Residue Replacements in a Minibinder Against Flotillin

The target is flotillin from Oikopleura dioica.

Target sequence: MGNIVVAGPNEVVVVSGGCVKKDSTYVVGGSAWKTWCVSQSHRMSLEVMTLLPSVTSCETLKGVPMNVRAVAQVRIKHEIEHLKKACEQFLGKKPHEIEEIIINTFAGHLRGICGGLEVEDLYRNRERFAQSVIEEAAPDAEKMGLEILSFTYKRPHRRKRVP

Starting minibinder sequence: DNYSTTLVQLNDKIYRVTAPANSPEARKVKDAFIKAWSDDDDDLDDEDIEEKLKRAALEAGIKLEESQ

Co-folded model of the target and the binder:
């Protein structure tokens, strides 16, 4: 029967409310004391997530509809400053809601960058496209406490013709 | 426990796969997903890719969960 909360090595536990004064307690790979009256604890995964975002009917600069896919690997940084940012964005949300927010953010950036490029740029300048997406996503990733471990732009293909 | 999560976005749906982080099954599924994701076939639509993903997960014995 415990007022002790334990966090795994790739997990943060946030203890807030109750008899704990103003500040929340952040625990990564350890234990913390949870006041048993009204304290709450919330858990978030710090494990690496693999994201396969996709945008369909993404119009290029010239209005050509394309399907764009990517592979990204991200995680919440273990450092306290980044954990606080992640908690501000995600606390109180279910894990699947957090995951959806993250992948939709990347999909939005893919769509935005695709709209600023021509079809030839999407095929020939894959490194440039990937860099542009990373640059556009970096501010949002920073606000969410995320680090982008890798980002690979996958070959686009034209949308099937509409009959 | 160390679990890895892979999210795939297709047809305005998000599919989620969770497996032990260093398991051979997780690596196999991830490799199969990336291969299906990188397919050069111009005739594949999102429904065809979705079927490839479901088949890959089934072959690895991992549950492919549709997220709302």
């Amino acid at each position: 029967m415990g007022n002790i909360v334990v966090a795994g090595p790739n997990e943060v536990v946030v203890v807030s409310g109750g008899c704990v004064k103003k500040d929340s307690t952040y625990v990564v790979g350890g234990s913390a004391w949870k006041t048993w009256c009204v304290s709450q604890s919330h858990r978030m995964s710090l494990e690496v997530m693999t994201l396969l975002p996709s945008v369909t009917s993404c119009e290029t600069l010239k209005g050509v509809p394309m399907n764009v896919r990517a592979v990204a690997q991200v995680r919440i940084k273990h450092e306290i400053e980044h954990l606080k940012k992640a908690c501000e964005q995600f606390l109180g949300k279910k894990p699947h809601e957090i995951e959806e927010i993250i992948i939709n953010t990347f999909a939005g950036h893919l769509r935005g960058i695709c709209g600023g490029l021509e079809v030839e740029d999407l095929y020939r300048n894959r490194e440039r496209f990937a860099q542009s997406v990373i640059e556009e996503a970096a501010p949002d990733a920073e606000k969410m406490g995320l680090e982008i471990l890798s980002f690979t732009y996958k070959r686009p293909h034209r949308r099937k013709r509409v009959p | 426990d160390n679990y890895s999560t892979t999210l795939v976005q297709l047809n305005d749906k998000i599919y989620r796969v969770t497996a032990p982080a260093n398991s051979p099954e997780a690596r196999k599924v991830k490799d199969a997903f990336i291969k299906a994701w990188s397919d050069d076939d111009d005739d594949l639509d999102d429904e065809d890719i979705e079927e490839k993903l479901k088949r890959a997960a089934l072959e690895a014995g991992i549950k492919l969960e549709e997220s709302q």

All structures and binding outcomes described here were computed rather than measured.

Trial 1. Ser38, in the binder's first helix, was changed to Met. The serine had rested against target Lys154. This replacement was predicted to favor complex formation, and the variant became the parent, the design on which further trials were built. Methionine reached target Ala70, Val71, Thr152 and Tyr153 as well as Lys154. Its long, nonpolar side chain probably covered strand surface that serine could not reach.

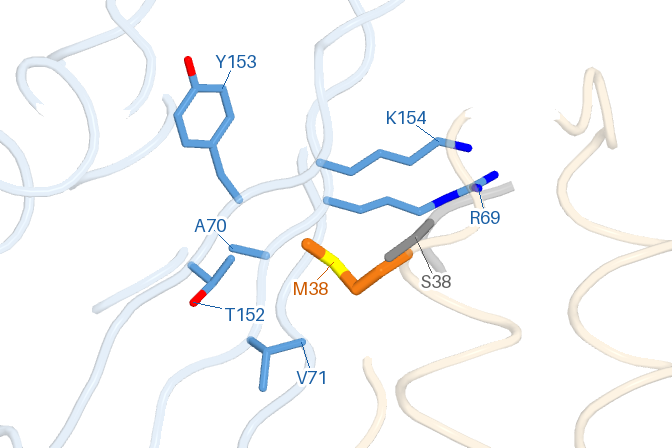
Ser38 to Met, with the old side chain gray, the new one orange, and target residues, including Val71, Tyr153 and Lys154, blue. Throughout, dashed lines are the polar contacts of just the one model drawn; the discussion ignores those that don't recur across predictions.

Trial 2. Binder Asn2 was changed to Asp and Leu7 to Gln. Asn2 had grazed target Pro9, Asn10 and Glu47. Leu7, in the first strand, had formed backbone hydrogen bonds with target Thr50 and Leu52 while contacting Leu51, Glu99 and Ile103. Predicted binding fell far below the parent's. No reliable bound arrangement emerged, so charge repulsion near Glu47 and burial of a polar glutamine were only possible explanations.

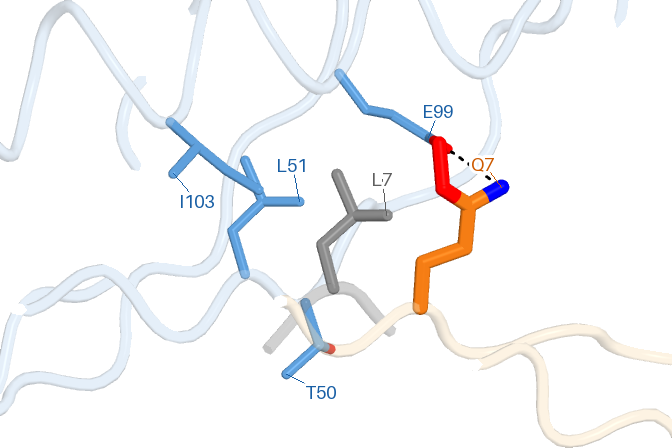
Leu7 to Gln, with target Thr50, Leu51, Glu99 and Ile103.

Trial 3. Binder Tyr3, which lightly touched target Glu47, was changed to Arg, and Leu7 to Ala. The swaps were expected to leave an about equally good binder, and the parent was retained. Arg3 only brushed target Ser45 and Glu47. Ala7 kept the backbone bonds but lost leucine's side-chain contacts, while binder Thr5 gained a hydrogen bond to target Glu99, perhaps compensating.

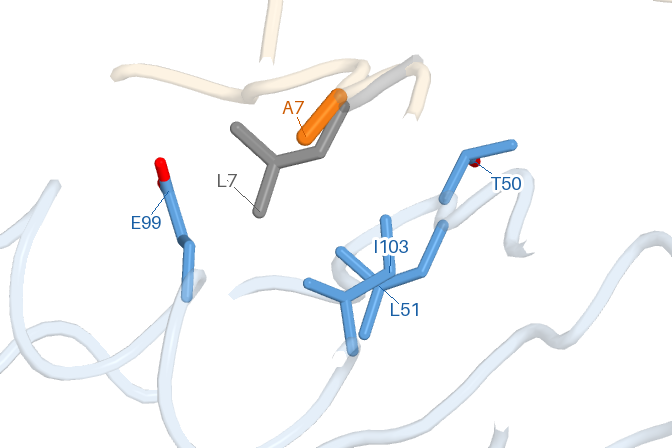
Leu7 to Ala, with target Thr50, Leu51, Glu99 and Ile103.

Trial 4. Binder Gln9 was changed to Arg and Ile14 to Leu. Gln9 had hydrogen-bonded to target Leu52, Ser54 and Asn104 and touched Ile103. Ile14, in the second strand, had lain against Glu100 and Ile103 on a target helix. In the prediction, the pair strongly disfavored complex formation and was dropped. Both new residues kept these contacts, although binder Thr5 lost its backbone bond to target Thr50. The contacts did not explain so large a decline.

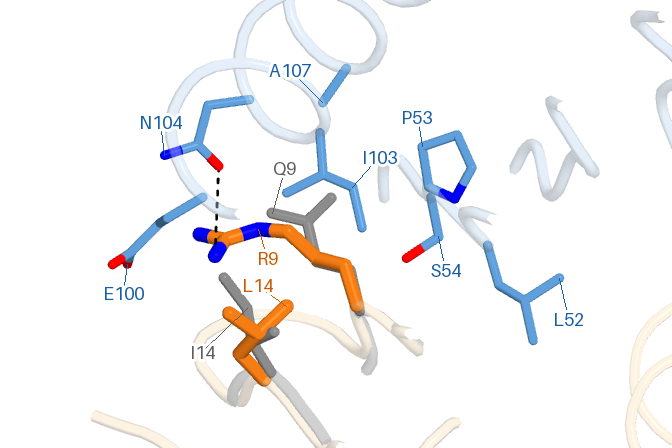
Gln9 to Arg and Ile14 to Leu, with target Leu52, Glu100, Ile103 and Asn104.

Trial 5. Binder Leu7, lying against target Leu51, Glu99 and Ile103, was changed to Gly. The variant's computed binding trailed that of the parent, which stayed in place. The backbone bonds survived, but the side-chain contacts vanished. Since alanine had been tolerated alongside Arg3, glycine's flexibility and poor strand propensity may have mattered more than the lost contacts.

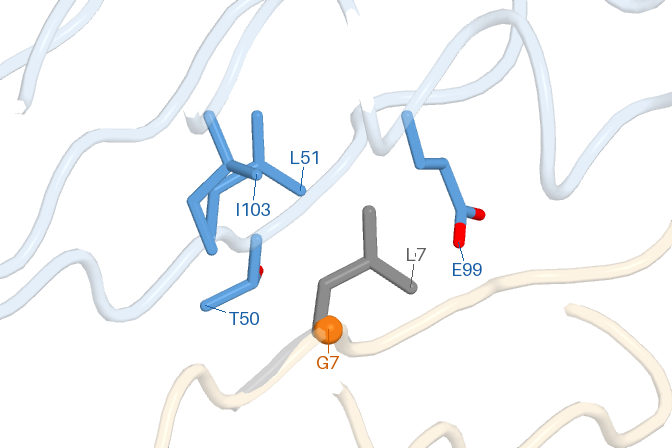
Leu7 to Gly, with target Thr50, Leu51, Glu99 and Ile103.

Trial 6. Binder Ile14, which contacted target Glu100 and Ile103, was changed to Met. The swap was predicted to make a weaker binder and was not kept. Methionine retained only Ile103, and binder Arg16 lost its salt bridge to target Glu99. Binder Thr5 also lost its backbone bond to target Thr50. A flexible side chain may have seated the binder's sheet less well against the target helix.

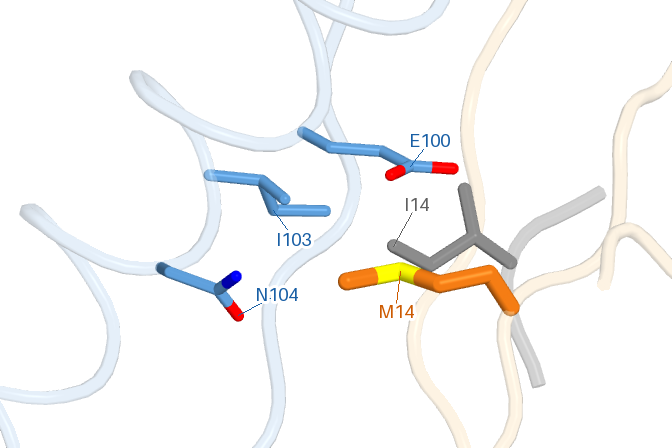
Ile14 to Met, with target Glu100, Ile103 and Asn104.

Trial 7. Binder Gln9, hydrogen-bonded to target Asn104, was changed to Met, and Ile49, which grazed target Arg69 from the second helix, to Val. Together they likely disfavored complex formation in the model, and were discarded. Met9 touched target Pro53, Ser54, Ile103, Asn104 and Ala107 but gave up the Asn104 bond, and Val49 settled against Arg69. Binder Thr5 and Leu7 both lost backbone bonds to target Thr50, suggesting that the added contact came at the expense of strand pairing.

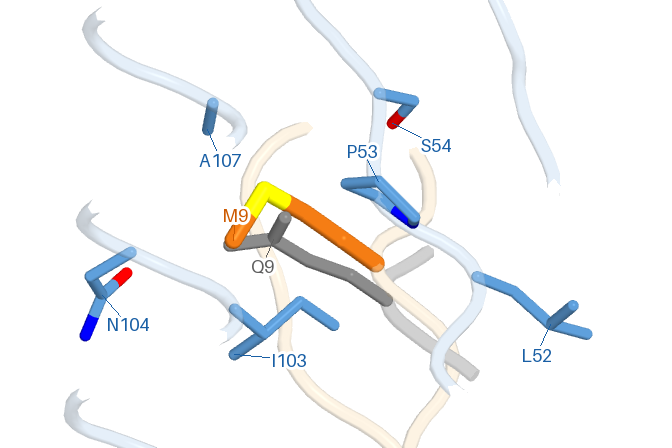
Gln9 to Met, with target Pro53, Ile103, Asn104 and Ala107.

Trial 8. Binder Thr5 was changed to Asn and Arg16 to Ala. Thr5 had paired with the backbone of target Thr50, and Arg16 had formed a salt bridge with target Glu99. Modelled binding fell short of the parent's, and neither replacement was kept. Asn5 only skimmed target Met49, Thr50 and Glu99, while Ala16 had no persistent contact. Losing either the backbone bond or the charge pair could have been responsible.

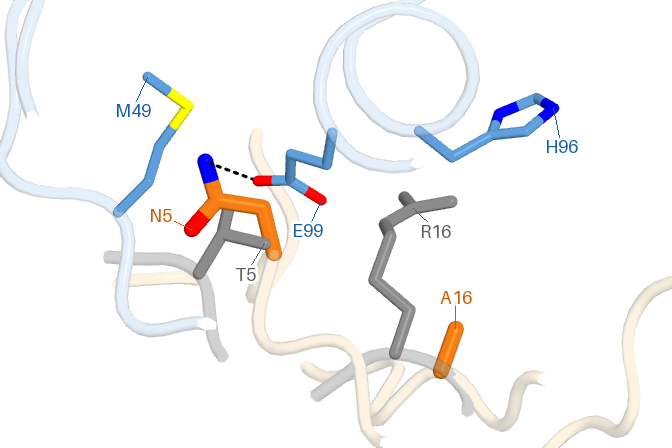
Thr5 to Asn and Arg16 to Ala, with target Met49, His96 and Glu99.

Trial 9. Binder Thr6 was changed to Asp and Lys30, in the first helix, to Trp. Both had leaned on target Thr50. The swaps were predicted to give a comparable binder, so the parent stood. Asp6 added a hydrogen bond to the Thr50 backbone, but binder Thr5 lost its own, and Trp30 made no lasting contact. Gains and losses may have cancelled.

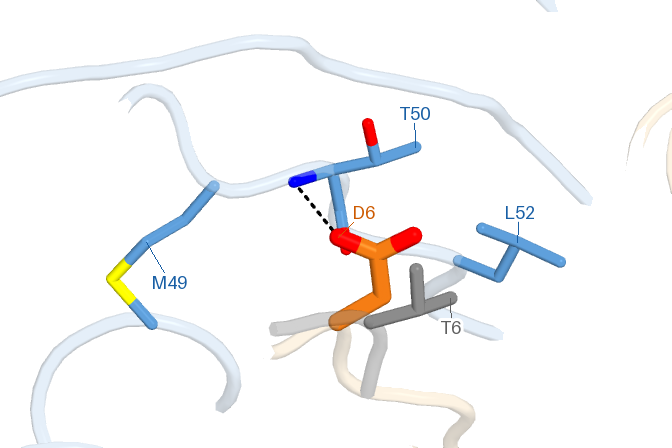
Thr6 to Asp, with target Met49, Thr50 and Leu52.

Trial 10. Binder Gln9, which contacted target Ile103 and Asn104, was changed to Asp, and Phe33, which brushed target Leu52 from the first helix, to Trp. Complex formation was computed to be essentially unaffected, and the pair was not adopted. Asp9 kept only its backbone bonds to target Leu52 and Ser54, while Trp33 pressed more closely on Leu52. The Asn104 bond thus appeared dispensable in this combination.

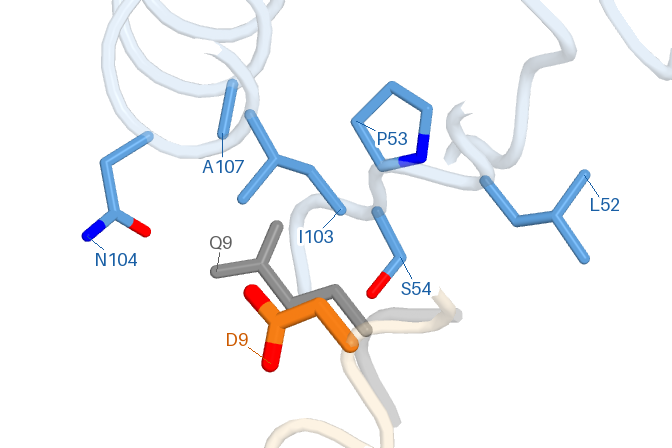
Gln9 to Asp, with target Leu52, Ser54, Ile103 and Asn104.

Trial 11. Binder Trp37 was changed to Phe and Asp40, in a loop, to Glu. Trp37 had contacted target Leu52, Ser54 and Arg69 and hydrogen-bonded to the Ala70 backbone. Asp40 had only grazed target Arg126, Lys154 and Arg155. Predicted binding surpassed the parent's, and both replacements were carried forward. Phe37 stayed against Leu52 and Arg69, while Glu40 formed salt bridges with Arg126 and Arg155 and bonded to the Arg155 backbone. Glutamate's extra reach plausibly suited this basic patch, though neither replacement was tested alone.

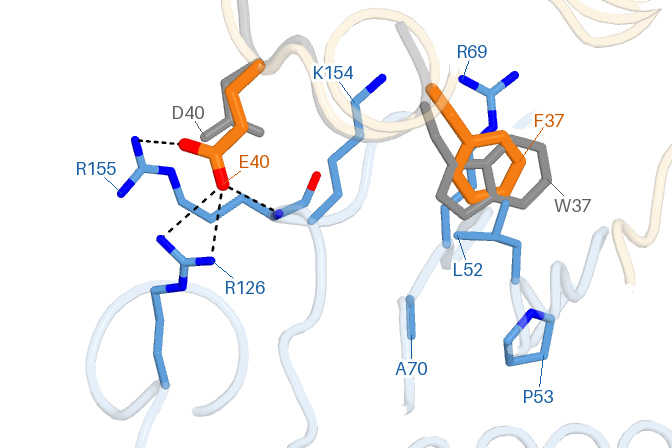
Trp37 to Phe and Asp40 to Glu, with target Leu52, Arg69, Arg126 and Arg155.

Trial 12. Binder Ser4, in the first strand, was changed to Ala, and Lys28, in the first helix, to Gln. Neither had touched the target consistently. The swaps were expected to leave binding much as it was, and were not retained. Ala4 just reached target Val48 and Gln28 remained clear, so both positions probably lay too far out to matter.

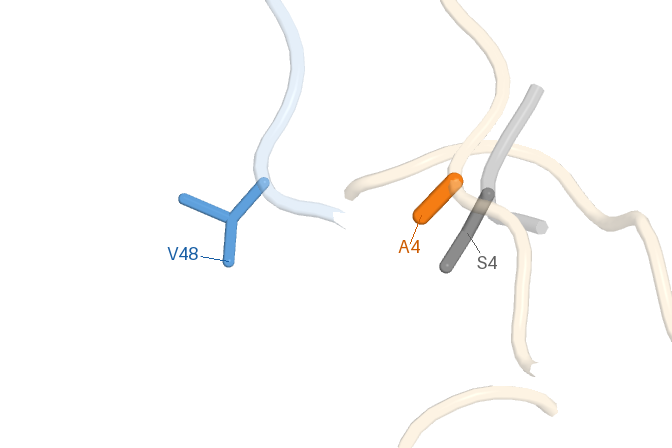
Ser4 to Ala, with target Val48.

Trial 13. Binder Phe37, lying against target Leu52 and Arg69, was changed to Leu, and Glu65, which grazed target His96 from the third strand, to Asn. The pair likely left modelled complex formation unchanged, and the parent remained. Leu37 kept only Leu52, and Asn65 had no stable contact. Tryptophan, phenylalanine and leucine all touched Leu52, suggesting that nonpolar cover there mattered more than an aromatic ring.

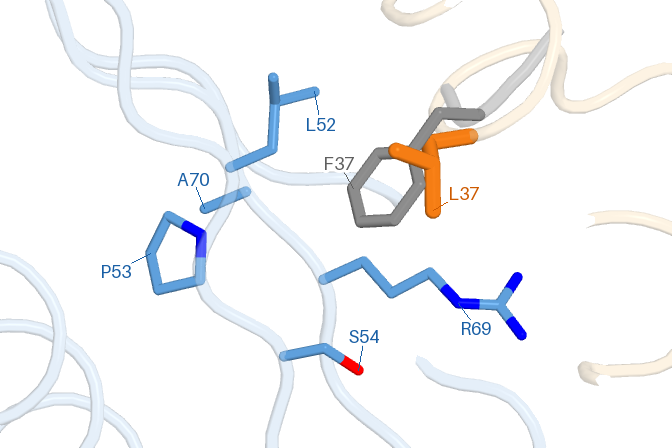
Phe37 to Leu, with target Leu52, Pro53 and Arg69.

Trial 14. Binder Leu7, in contact with target Leu51, Glu99 and Ile103, was changed to Phe. The variant lagged behind the parent in predicted binding and was set aside. Phenylalanine kept the backbone bonds, Leu51 and Glu99, but exchanged Ile103 for target Met49. Binder Asn2 also lost its hydrogen bond to target Glu47. The ring may have been too bulky for the space between the target's strand and helix.

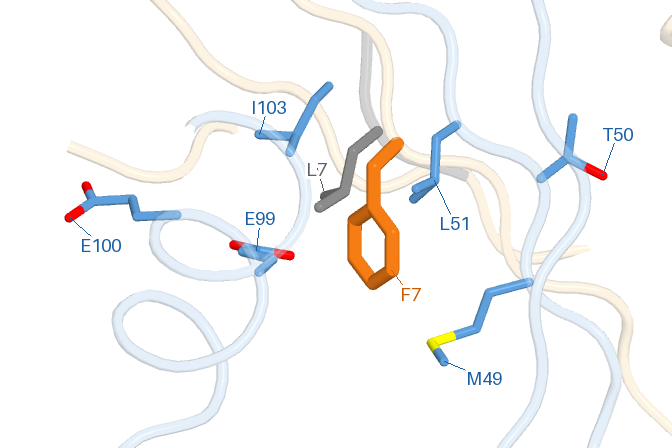
Leu7 to Phe, with target Met49, Leu51, Glu99 and Ile103.

Trial 15. Binder Arg16, salt-bridged to target Glu99, was changed to Gln, and Asp45, a loop residue that brushed target Arg69, to Asn. The swaps were predicted to leave a far weaker binder and were rejected. Neither neutral residue held a contact, and binder Thr5 lost its backbone bond to target Thr50. Together with trial 8, this pointed to a need for positive charge at position 16, although Arg16 was never replaced alone.

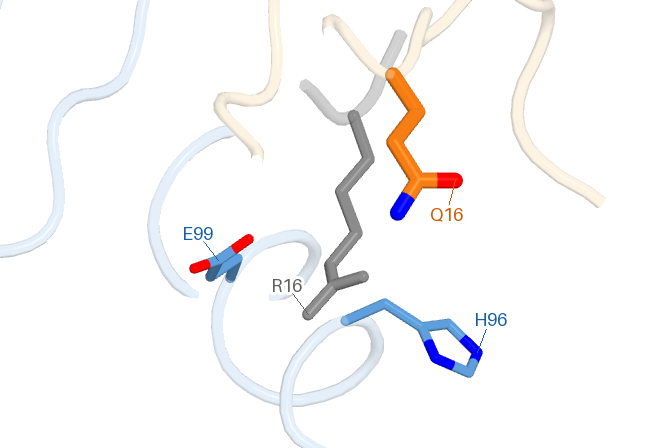
Arg16 to Gln, with target His96 and Glu99.

Trial 16. Binder Gln9 was changed to His and Ile14 to Phe. In this parent, Gln9 had bonded to target Leu52 and Asn104 and touched Pro53, while Ile14 contacted target Glu100 and Ile103. The pair was computed to favor complex formation, and the variant became the parent. His9 made backbone bonds to Leu52 and Ser54, Phe14 kept isoleucine's partners, and binder Arg16 gained a salt bridge to Glu100. A rigid ring may have fitted the helix better than leucine or methionine had, but its effect was not separated from that of His9.

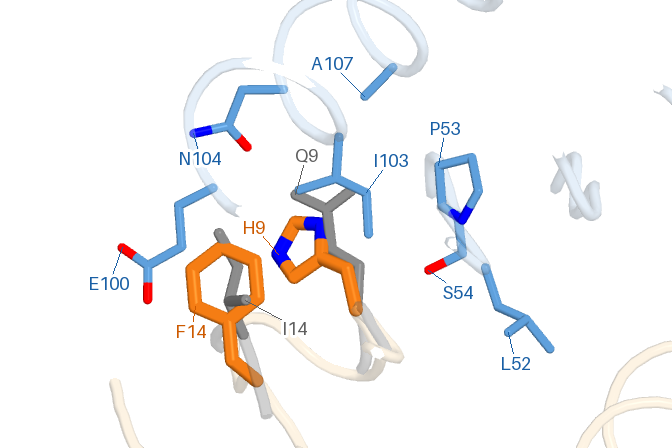
Gln9 to His and Ile14 to Phe, with target Leu52, Ser54, Glu100 and Ile103.

Trial 17. Binder Leu7, now touching target Leu51, Glu99, Glu100 and Ile103, was changed to Thr, and Ser67, which grazed Glu100, to His. Predicted binding resembled that of the parent, which was kept. Thr7 preserved the backbone bonds and Ile103 contact and hydrogen-bonded to Glu99, while His67 met target His96. These gains may have offset the lost leucine contacts and the loss of binder Arg16's bridge to Glu100.

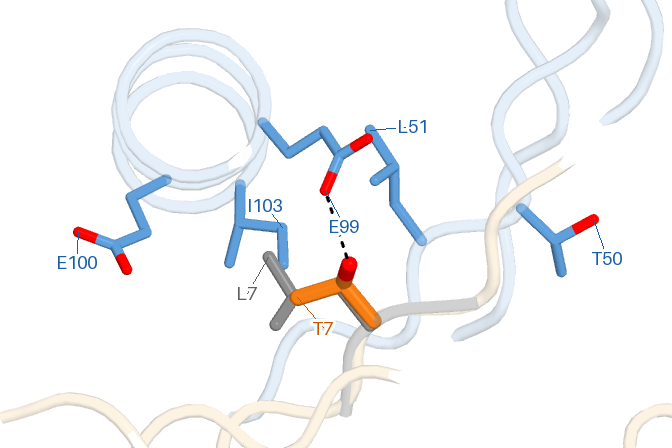
Leu7 to Thr, with target Leu51, Glu99, Glu100 and Ile103.

The best design came from trial 16 and was predicted to bind far better than the start, with a confidently modelled interface. It carried Gln9 to His, Ile14 to Phe, Trp37 to Phe, Ser38 to Met and Asp40 to Glu.

Final sequence: DNYSTTLVHLNDKFYRVTAPANSPEARKVKDAFIKAFMDEDDDLDDEDIEEKLKRAALEAGIKLEESQ

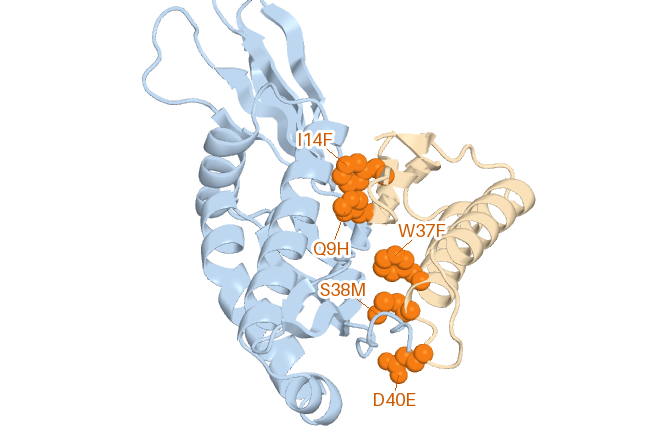
The final complex, with the target pale blue, the binder pale orange, and side chains differing from the start as orange spheres.

For this target, the predictions favor a binder strand whose positions 5, 7 and 9 pair with the backbone of target Thr50, Leu52 and Ser54. Leucine suits position 7, with alanine and threonine tolerated in the combinations tried. Facing the target helix, they favor Phe14, together with His9, against Glu100 and Ile103, and a positive Arg16 beside Glu99 and Glu100. From the binder's first helix and following loop, they favor a nonpolar residue at 37 over target Leu52, a long nonpolar residue at 38 across Val71 and Tyr153, and, alongside Phe37, glutamate at 40 reaching Arg126 and Arg155.

The predictions argue against glycine or phenylalanine at position 7 and methionine at 14. On the less certain evidence of paired replacements, they also discourage glutamine at 7, arginine or methionine at 9, leucine at 14, and removal of the charge at 16.